The target was the archaeal translation initiation factor 1A 1.

Target sequence: MTLADLKKPTSRATPSTEETFTRVRTPRRENNEILATVESLLGANRLRLRCMDGVVRMGRIPGSMKKKTWIREGDVVIVVPWEFQNEKADVIWKYTRPQVDWLERKGYLKG

Starting nanobody (VHH), numbered sequentially along the chain: QVQLQESGGGLVQAGGSLRLSCAVSGITFSRAYMYWYRQAPGKQRELVAIIAANGQKIYADSAKGRFTISRDNTKNTVYLQMDNLKPEDTAVYYCNAWLFIRSYWGQGTQVTVSS

Computed backbone of the complex, before any changes:
């Protein structure tokens, strides 16, 4: 049994899930990224956010995201607070439900 | 086991004041976002006030200038001071806590404002 055999995928009978589930993005502290949950939708691409640093912020969905992403109440997102307006933030990432489950298992969502 | 227990409701005449309390156990209260909601008969439940984990306060328009939300992290308790009460403030008031993705509700306390 070679080292290559130990690294082989075990089956191709259900190949799609393993190939589509990639590394879950985590917030990068060097970029001032914070996890948040969406408390409510405020219209005009604005959100009220419960941020993990204890701050409620008004979030903005950038135009590059809004055409490709549907954000709902209860979603978990990564946000970047605005410089000099700490009560506001840009949404830069939205997690899928399996990714939220992964974050919870790994302790990123602990209170 | 998480528990939220509201108290301080009752009957009061218009123009009067009440202070609601919600005692919280079973979660890390200092990291929780605390909400007060109310529901009058035949109406949808509506937001009254929010106090964030860092103490930031947000009020619905109906509450501004008359109601004050506060918290005491040493007692794991959130408060709603209600002044200049009006008959339209009559409702069941609910405490709600958010700890990241988890939400917890109290059973509610009745506030009745007579004319």
């Amino acid at each position: 049994m070679t080292l290559a055999d130990l690294k082989k995928p075990t089956s191709r009978a259900t190949p799609s899930t393993e190939e589509t589930f990639t590394r879950v993005r985590t917030p990068r502290r060097e970029n001032n990224e914070i996890l948040a949950t969406v408390e409510s939708l405020l219209g005009a691409n604005r959100l009220r956010l419960r941020c993990m640093d204890g701050v409620v912020r008004m979030g903005r969905i950038p135009g590059s995201m809004k055409k490709k992403t549907w954000i709902r109440e209860g979603d978990v997102v990564i946000v970047v607070p605005w410089e000099f307006q700490n009560e506001k933030a840009d949404v830069i990432w939205k997690y899928t439900r399996p990714q939220v489950d992964w974050l919870e298992r790994k302790g990123y969502l602990k209170g | 086991q998480v528990q939220l227990q509201e108290s301080g409701g009752g009957l009061v005449q218009a123009g009067g004041s009440l202070r609601l309390s919600c005692a919280v156990s079973g979660i890390t209260f200092s990291r929780a976002y605390m909400y007060w909601y109310r529901q009058a008969p035949g109406k949808q439940r509506e937001l009254v006030a929010i106090i964030a984990a860092n103490g930031q306060k947000i009020y619905a328009d109906s509450a501004k200038g008359r109601f004050t939300i506060s918290r005491d992290n040493t007692k794991n308790t959130v408060y709603l001071q209600m002044d200049n009460l009006k008959p339209e403030d009559t409702a069941v008031y609910y405490c709600n806590a958010w700890l990241f993705i988890r939400s917890y509700w109290g059973q509610g306390t009745q506030v009745t404002v007579s004319s």

Every complex described here was modelled, so both the structures and the binding outcomes are predictions rather than measurements.

## Variant 1: W98E

The starting nanobody served as the first reference, the best design so far. Its CDR3 residue W98 lay against target R50 and was mutated to glutamate. The W98E change was predicted to hurt binding severely.

No reliable pose emerged. Glutamate might seem a natural partner for arginine, but its charge probably could not replace the broad surface of the indole ring.

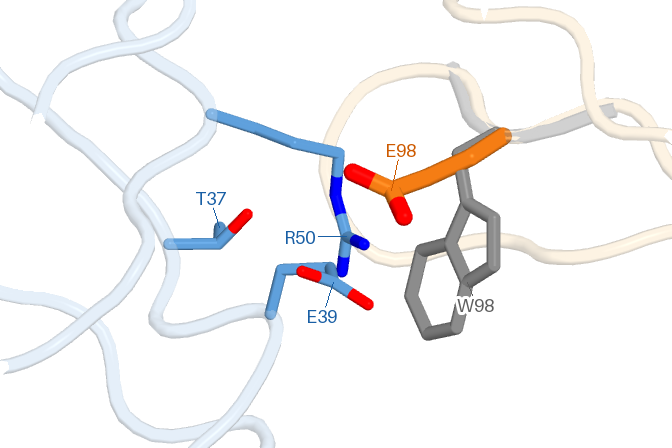
W98E overlaid on the reference pose, with the old side chain in gray, the new one in orange, and target T37, E39 and R50 in blue. Each close-up shows one of several predicted models, with close polar atoms joined by dashes; the description keeps to bonds found in a majority of the models.

## Variant 2: Y33Q/I50D/I58M

In CDR1, Y33 rested on target R50, G54, V55 and V56 and hydrogen-bonded to the backbone of C51 and V55. In CDR2, I50 touched target R48, and I58 touched target V56. The calculation for Y33Q/I50D/I58M suggested far poorer binding to the target.

The binder could not be placed with confidence. Trading a ring and an aliphatic side chain for polar groups may have removed important packing, though no single mutation could be blamed.

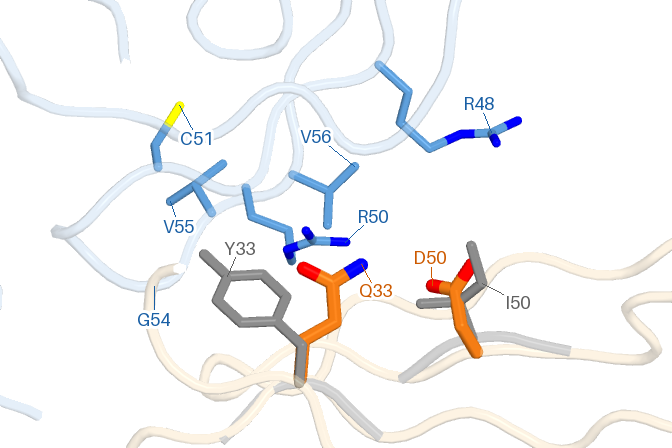
Y33Q and I50D overlaid on the reference pose, with target R48, R50, C51, G54, V55 and V56.

## Variant 3: L99S

L99, in CDR3, had no lasting contact with the target and was mutated to the smaller, polar serine. With L99S, the binder was predicted to hold the target more firmly, and this variant became the reference.

S99 made no lasting contact either, so its own interactions did not explain the gain. An indirect effect on the shape of the loop was one possibility.

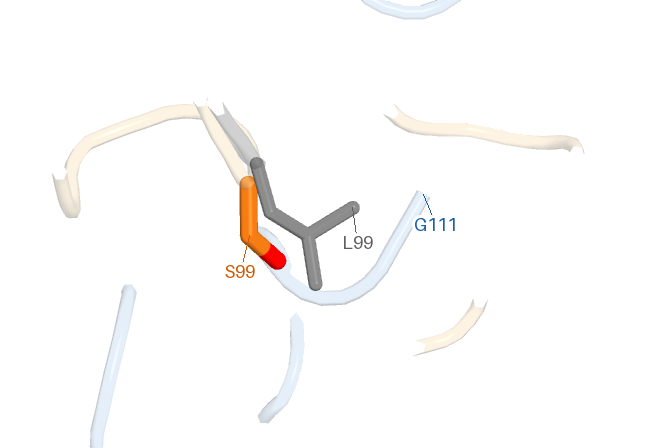
L99S, shown with target G111.

## Variant 4: F100M

In the new reference, F100 of CDR3 sat on a largely hydrophobic patch formed by target L35, A36, T37, M52 and L109. Computed against that reference, F100M was roughly flat for binding, and it was not kept.

M100 touched target A36 and M52, and its backbone hydrogen-bonded to T37. Binder I101 gained contact with target E104, while binder Y33 lost its hydrogen bond to the target V55 backbone. A flexible hydrophobic chain apparently could stand in for the ring.

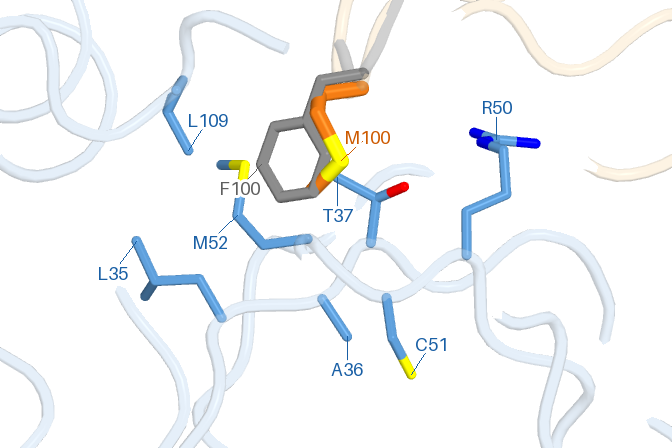
F100M among target L35, A36, T37, R50, C51, M52 and L109.

## Variant 5: Q56E

Q56, in CDR2, leaned on target V56 and hydrogen-bonded to its backbone. Our model estimated that Q56E left binding about the same, and the reference stood.

E56 only grazed target V55 and V56, while binder F100 gained a backbone hydrogen bond to target T37. The glutamine's hydrogen bond thus seemed either dispensable or offset by the new one.

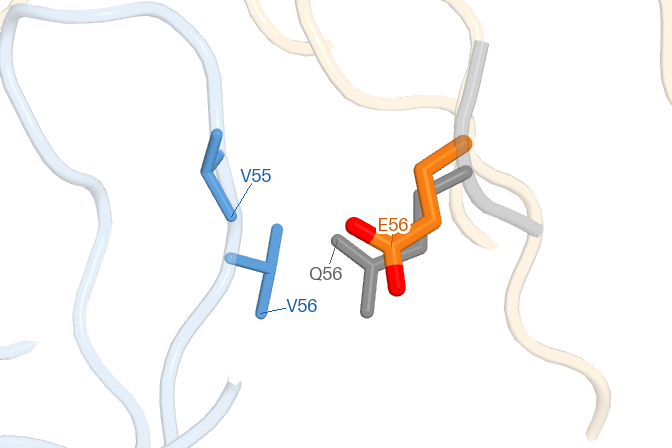
Q56E beside target V55 and V56.

## Variant 6: I50F/I101L/R102K

Binder I50 touched target R48. In CDR3, I101 touched target L109, and R102 formed a salt bridge with E104 on a target helix. The predicted binding outcome for I50F/I101L/R102K, relative to the reference, was a large loss.

No dependable complex was obtained. Each mutation preserved hydrophobicity or charge, which suggested that side-chain shape mattered at one or more of these positions.

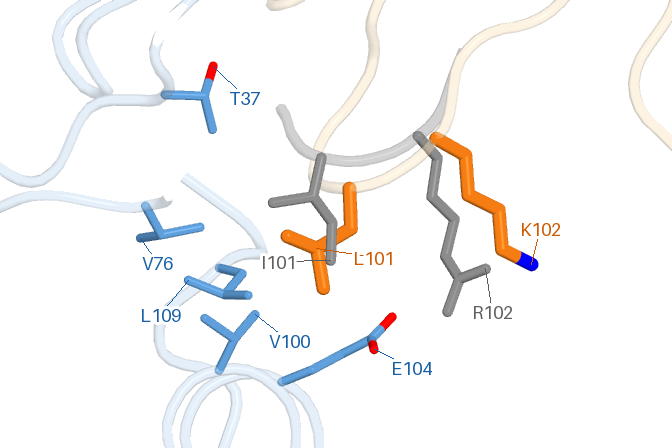
I101L and R102K overlaid on the reference pose, with target T37, V76, V100, E104 and L109.

## Variant 7: R31Y/Q56Y/R102N

R31, in CDR1, touched the target's terminal G111 and hydrogen-bonded to its backbone. Binder Q56 did the same with target V56, and binder R102 paired with target E104. The R31Y/Q56Y/R102N change was predicted to hurt binding badly.

The binder's position was left uncertain. Two positive charges had gone, including the partner of target E104, but their effect could not be separated from that of the added rings.

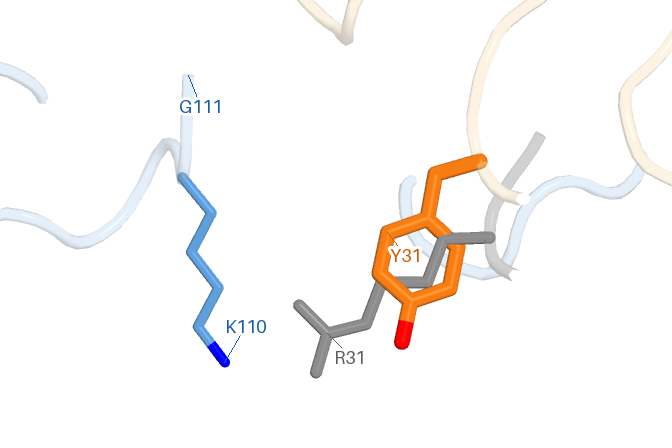
R31Y, shown with target K110 and G111.

## Variant 8: R102S

Here binder R102, the salt-bridge partner of target E104, was mutated alone. Evaluating R102S in the model suggested much poorer binding to the target.

S102 had no persistent contact, and binder Y33 lost its hydrogen bond to the target V55 backbone. Serine probably lacked both the reach and the charge to engage the glutamate. Losing this arginine could also have contributed to the outcomes of variants 6 and 7.

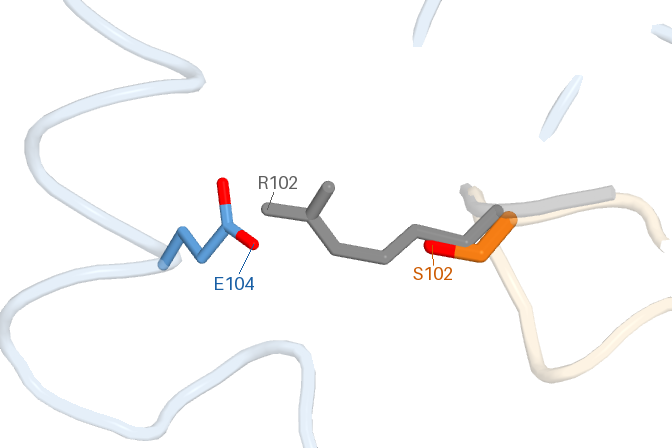
R102S, shown with target E104.

## Variant 9: Y35F

Y35, in CDR1, lay against target E39 and hydrogen-bonded to target R50. Phenylalanine kept the ring and removed the hydroxyl. With Y35F, the binder was predicted to hold the target far less firmly.

There was no trustworthy pose to inspect. A plausible reading was that a wholly nonpolar side chain was poorly suited to a spot beside two charged target residues.

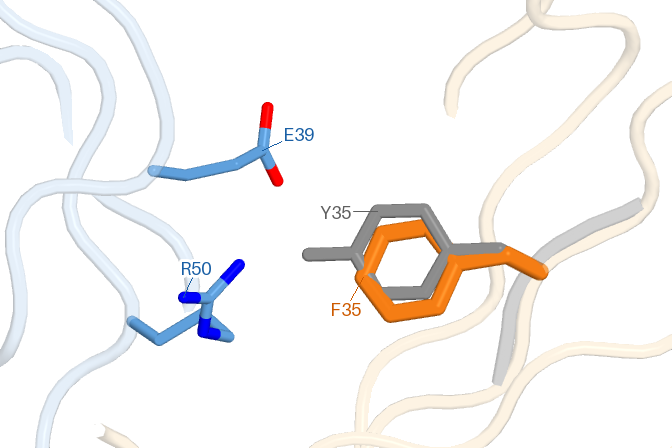
Y35F overlaid on the reference pose, with target E39 and R50.

## Variant 10: F100G

This mutation removed the binder side chain that covered target L35, A36, T37, M52 and L109. Computed against the reference, F100G was strongly negative for binding.

The model settled on no convincing arrangement. Unlike the tolerated methionine, glycine offered nothing to cover the hydrophobic patch, and it may also have loosened CDR3.

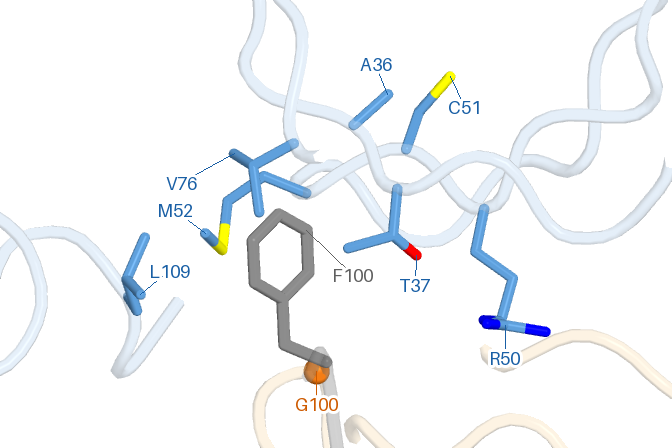
F100G overlaid on the reference pose, with target A36, T37, R50, C51, M52, V76 and L109.

## Variant 11: Q56I

Binder Q56, which touched target V56 and bonded to its backbone, was mutated to a branched hydrophobic residue. Our model estimated that Q56I diminished binding.

I56 kept no stable contact, despite the target valines nearby. Since glutamate had given up the same hydrogen bond without a net penalty, the position seemed to prefer a polar, flexible side chain.

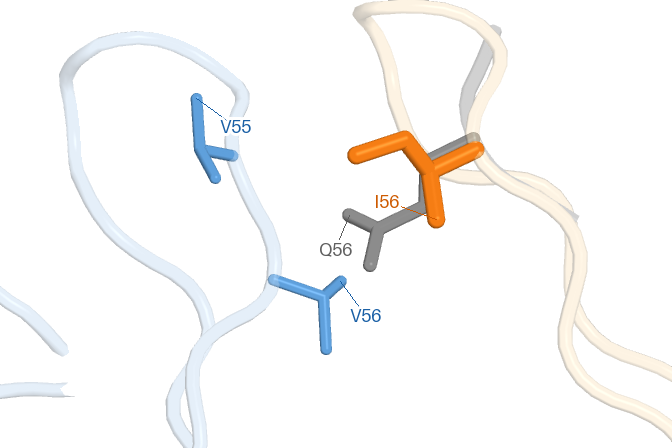
Q56I, shown with target V55 and V56.

## Variant 12: R31L/Y35E/F100S

Binder R31 contacted target G111, Y35 spanned target E39 and R50, and F100 covered the patch around target M52. Compared with the reference, the predicted outcome for R31L/Y35E/F100S was a heavy loss of binding.

No reliable binding mode was found. Serine probably left the patch uncovered, and binder E35 may have been repelled by target E39, although neither mutation was tested alone.

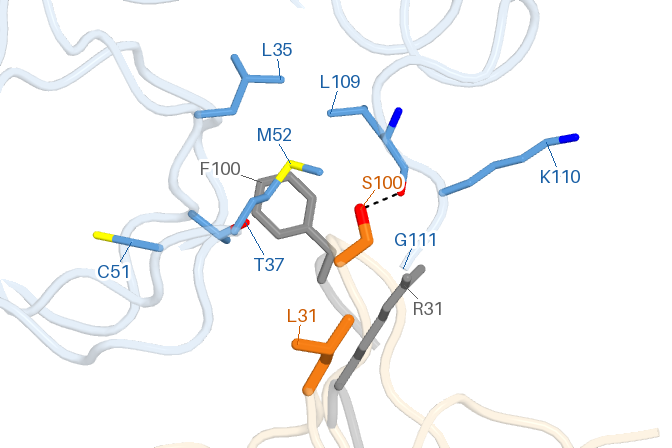
F100S and R31L, with target L35, T37, C51, M52, L109, K110 and G111.

## Variant 13: Y35W/I50D/Q56M

All three binder positions faced target strands: Y35 met E39 and R50, I50 met R48, and Q56 met V56. The Y35W/I50D/Q56M change was predicted to hurt binding greatly.

The pose was too uncertain to reveal a cause. Tryptophan may have been too bulky, and methionine removed a polar group. I50D had also appeared in variant 2, but in neither case was its effect isolated.

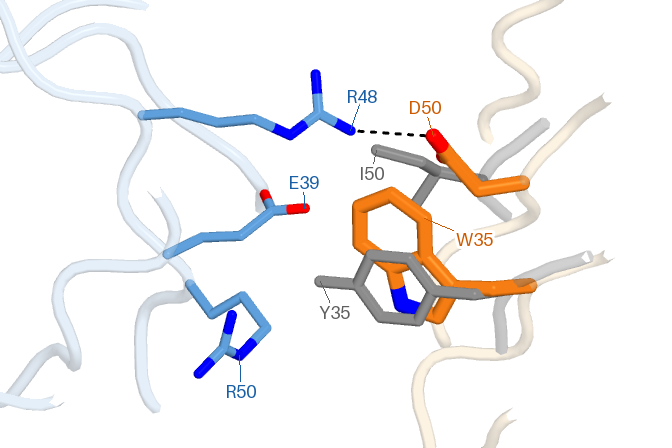
Y35W and I50D overlaid on the reference pose, with target E39, R48 and R50.

## Variant 14: Y35Q

Binder Y35, which touched target E39 and hydrogen-bonded to R50, was exchanged for a smaller, neutral amide. The calculation for Y35Q suggested essentially unchanged binding, and tyrosine was retained.

Q35 only brushed target E39 and R50. Binder I50 shifted its contact from target R48 to E39, and binder I58 picked up R48. Set beside Y35F, this hinted that polarity mattered more than the ring, though the rearranged neighbours may also have compensated.

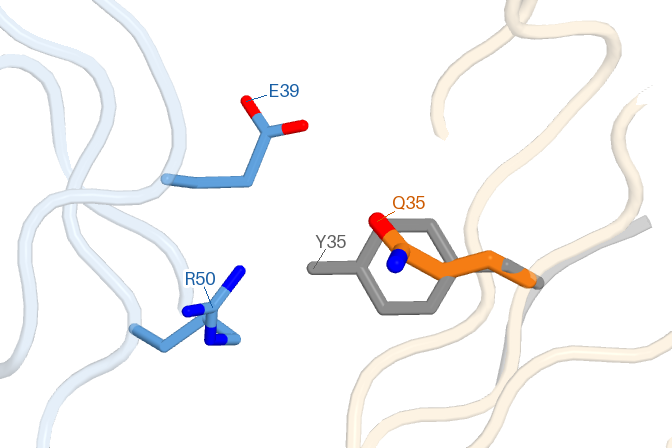
Y35Q beside target E39 and R50.

## Variant 15: R31I/Y33F/F100M

In the reference, binder R31 touched and hydrogen-bonded to target G111. Binder Y33 rested on target R50, G54 and V56 and bonded to the backbone of C51, G54 and V55, while binder F100 covered the hydrophobic patch. With R31I/Y33F/F100M, the binder was predicted to hold the target more firmly. This variant, which still carried L99S, became the reference.

I31 touched target G111, F33 lay on target R50, G54, V55 and V56, and M100 touched target L109. The hydrogen bonds from positions 31 and 33 thus appeared unnecessary in this combination. The contacts did not explain the gain, and although F100M alone had been neutral, no single mutation could be credited.

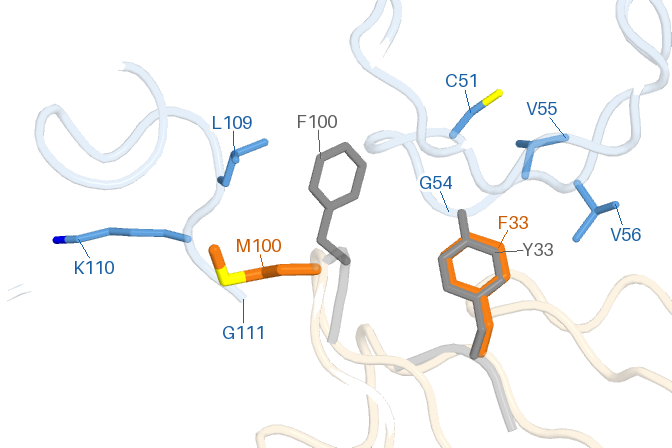
F100M and Y33F, with target C51, G54, V55, V56, L109, K110 and G111.

## Variant 16: T28I/I50V/W98Q

T28, in CDR1, had no lasting target contact, whereas binder I50 touched target R48 and binder W98 lay against target R50. Computed against the new reference, T28I/I50V/W98Q was negative for binding.

Neither I28 nor V50 held a contact. Q98 touched and hydrogen-bonded to target R50, which also gained a bond to the binder S99 backbone but lost its bond to binder Y35. The new polar contacts apparently did not make up for the smaller side chains at binder positions 50 and 98, though each mutation's share was unknown.

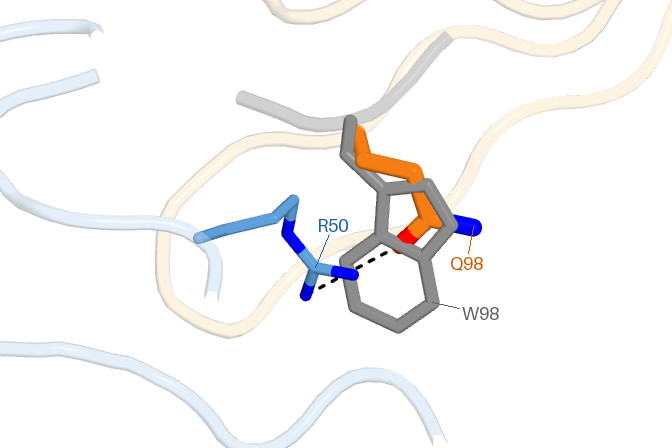
W98Q beside target R50.

## Variant 17: S99L

Binder S99, which had no persistent target contact, was returned to the starting leucine. Our model estimated that S99L boosted binding, and the variant became the reference.

L99 had no persistent contact either, so the cause remained unclear. The opposite mutation had been favored in variant 3, which suggested that the preference here depended on the mutations made since, perhaps the adjacent F100M.

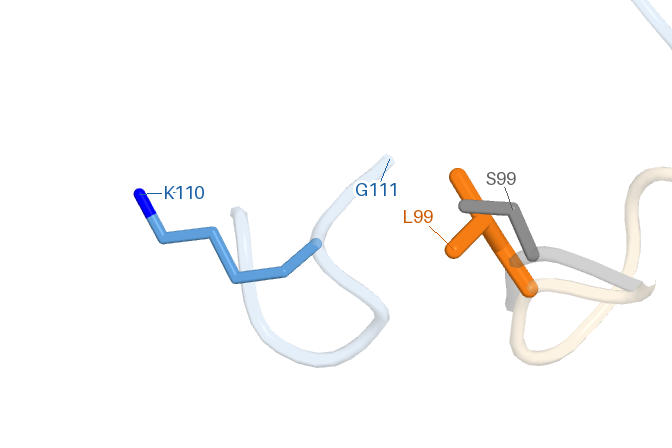
S99L, shown with target K110 and G111.

## The resulting design and its lessons

Variant 17 was the best design overall. It differed from the start only by R31I/Y33F/F100M and was predicted to bind far better, with a confidently modelled interface.

Final sequence: QVQLQESGGGLVQAGGSLRLSCAVSGITFSIAFMYWYRQAPGKQRELVAIIAANGQKIYADSAKGRFTISRDNTKNTVYLQMDNLKPEDTAVYYCNAWLMIRSYWGQGTQVTVSS

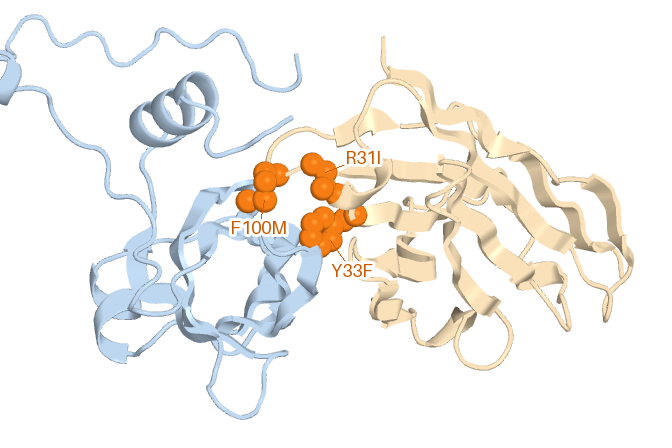
The whole final complex, with the target in pale blue, the binder in pale orange, and the side chains of R31I/Y33F/F100M as orange spheres.

The predictions favored aromatic packing around target R50, supplied by binder F33 and W98, with F33 extending over target G54, V55 and V56. Next to target E39 and R50, they favored a neutral polar group at binder position 35. Tyrosine hydrogen-bonded to both in the final model, and glutamine had been tolerated.

CDR2 added backbone hydrogen bonds from A53 and N54 to target G54, although neither position was varied. Binder I50 and I58 rested on target R48 and V56, respectively, and binder position 56 fared best with glutamine or glutamate.

In CDR3, the predictions favored a sizeable hydrophobic residue at position 100, methionine or phenylalanine, over target L35, A36, M52 and L109. Binder I101 extended that packing to target V100 and E104, and arginine at binder position 102 supplied the salt bridge to E104. Binder positions 31 and 99 made no steady contact in the final model and were best judged in the context of the other mutations.

The clearest binder changes to avoid, by these predictions, were glutamate at 98, glycine at 100, serine at 102, phenylalanine at 35 and, less severely, isoleucine at 56. No variant that put an acidic residue in place of the packing against target R48 or R50 was favored.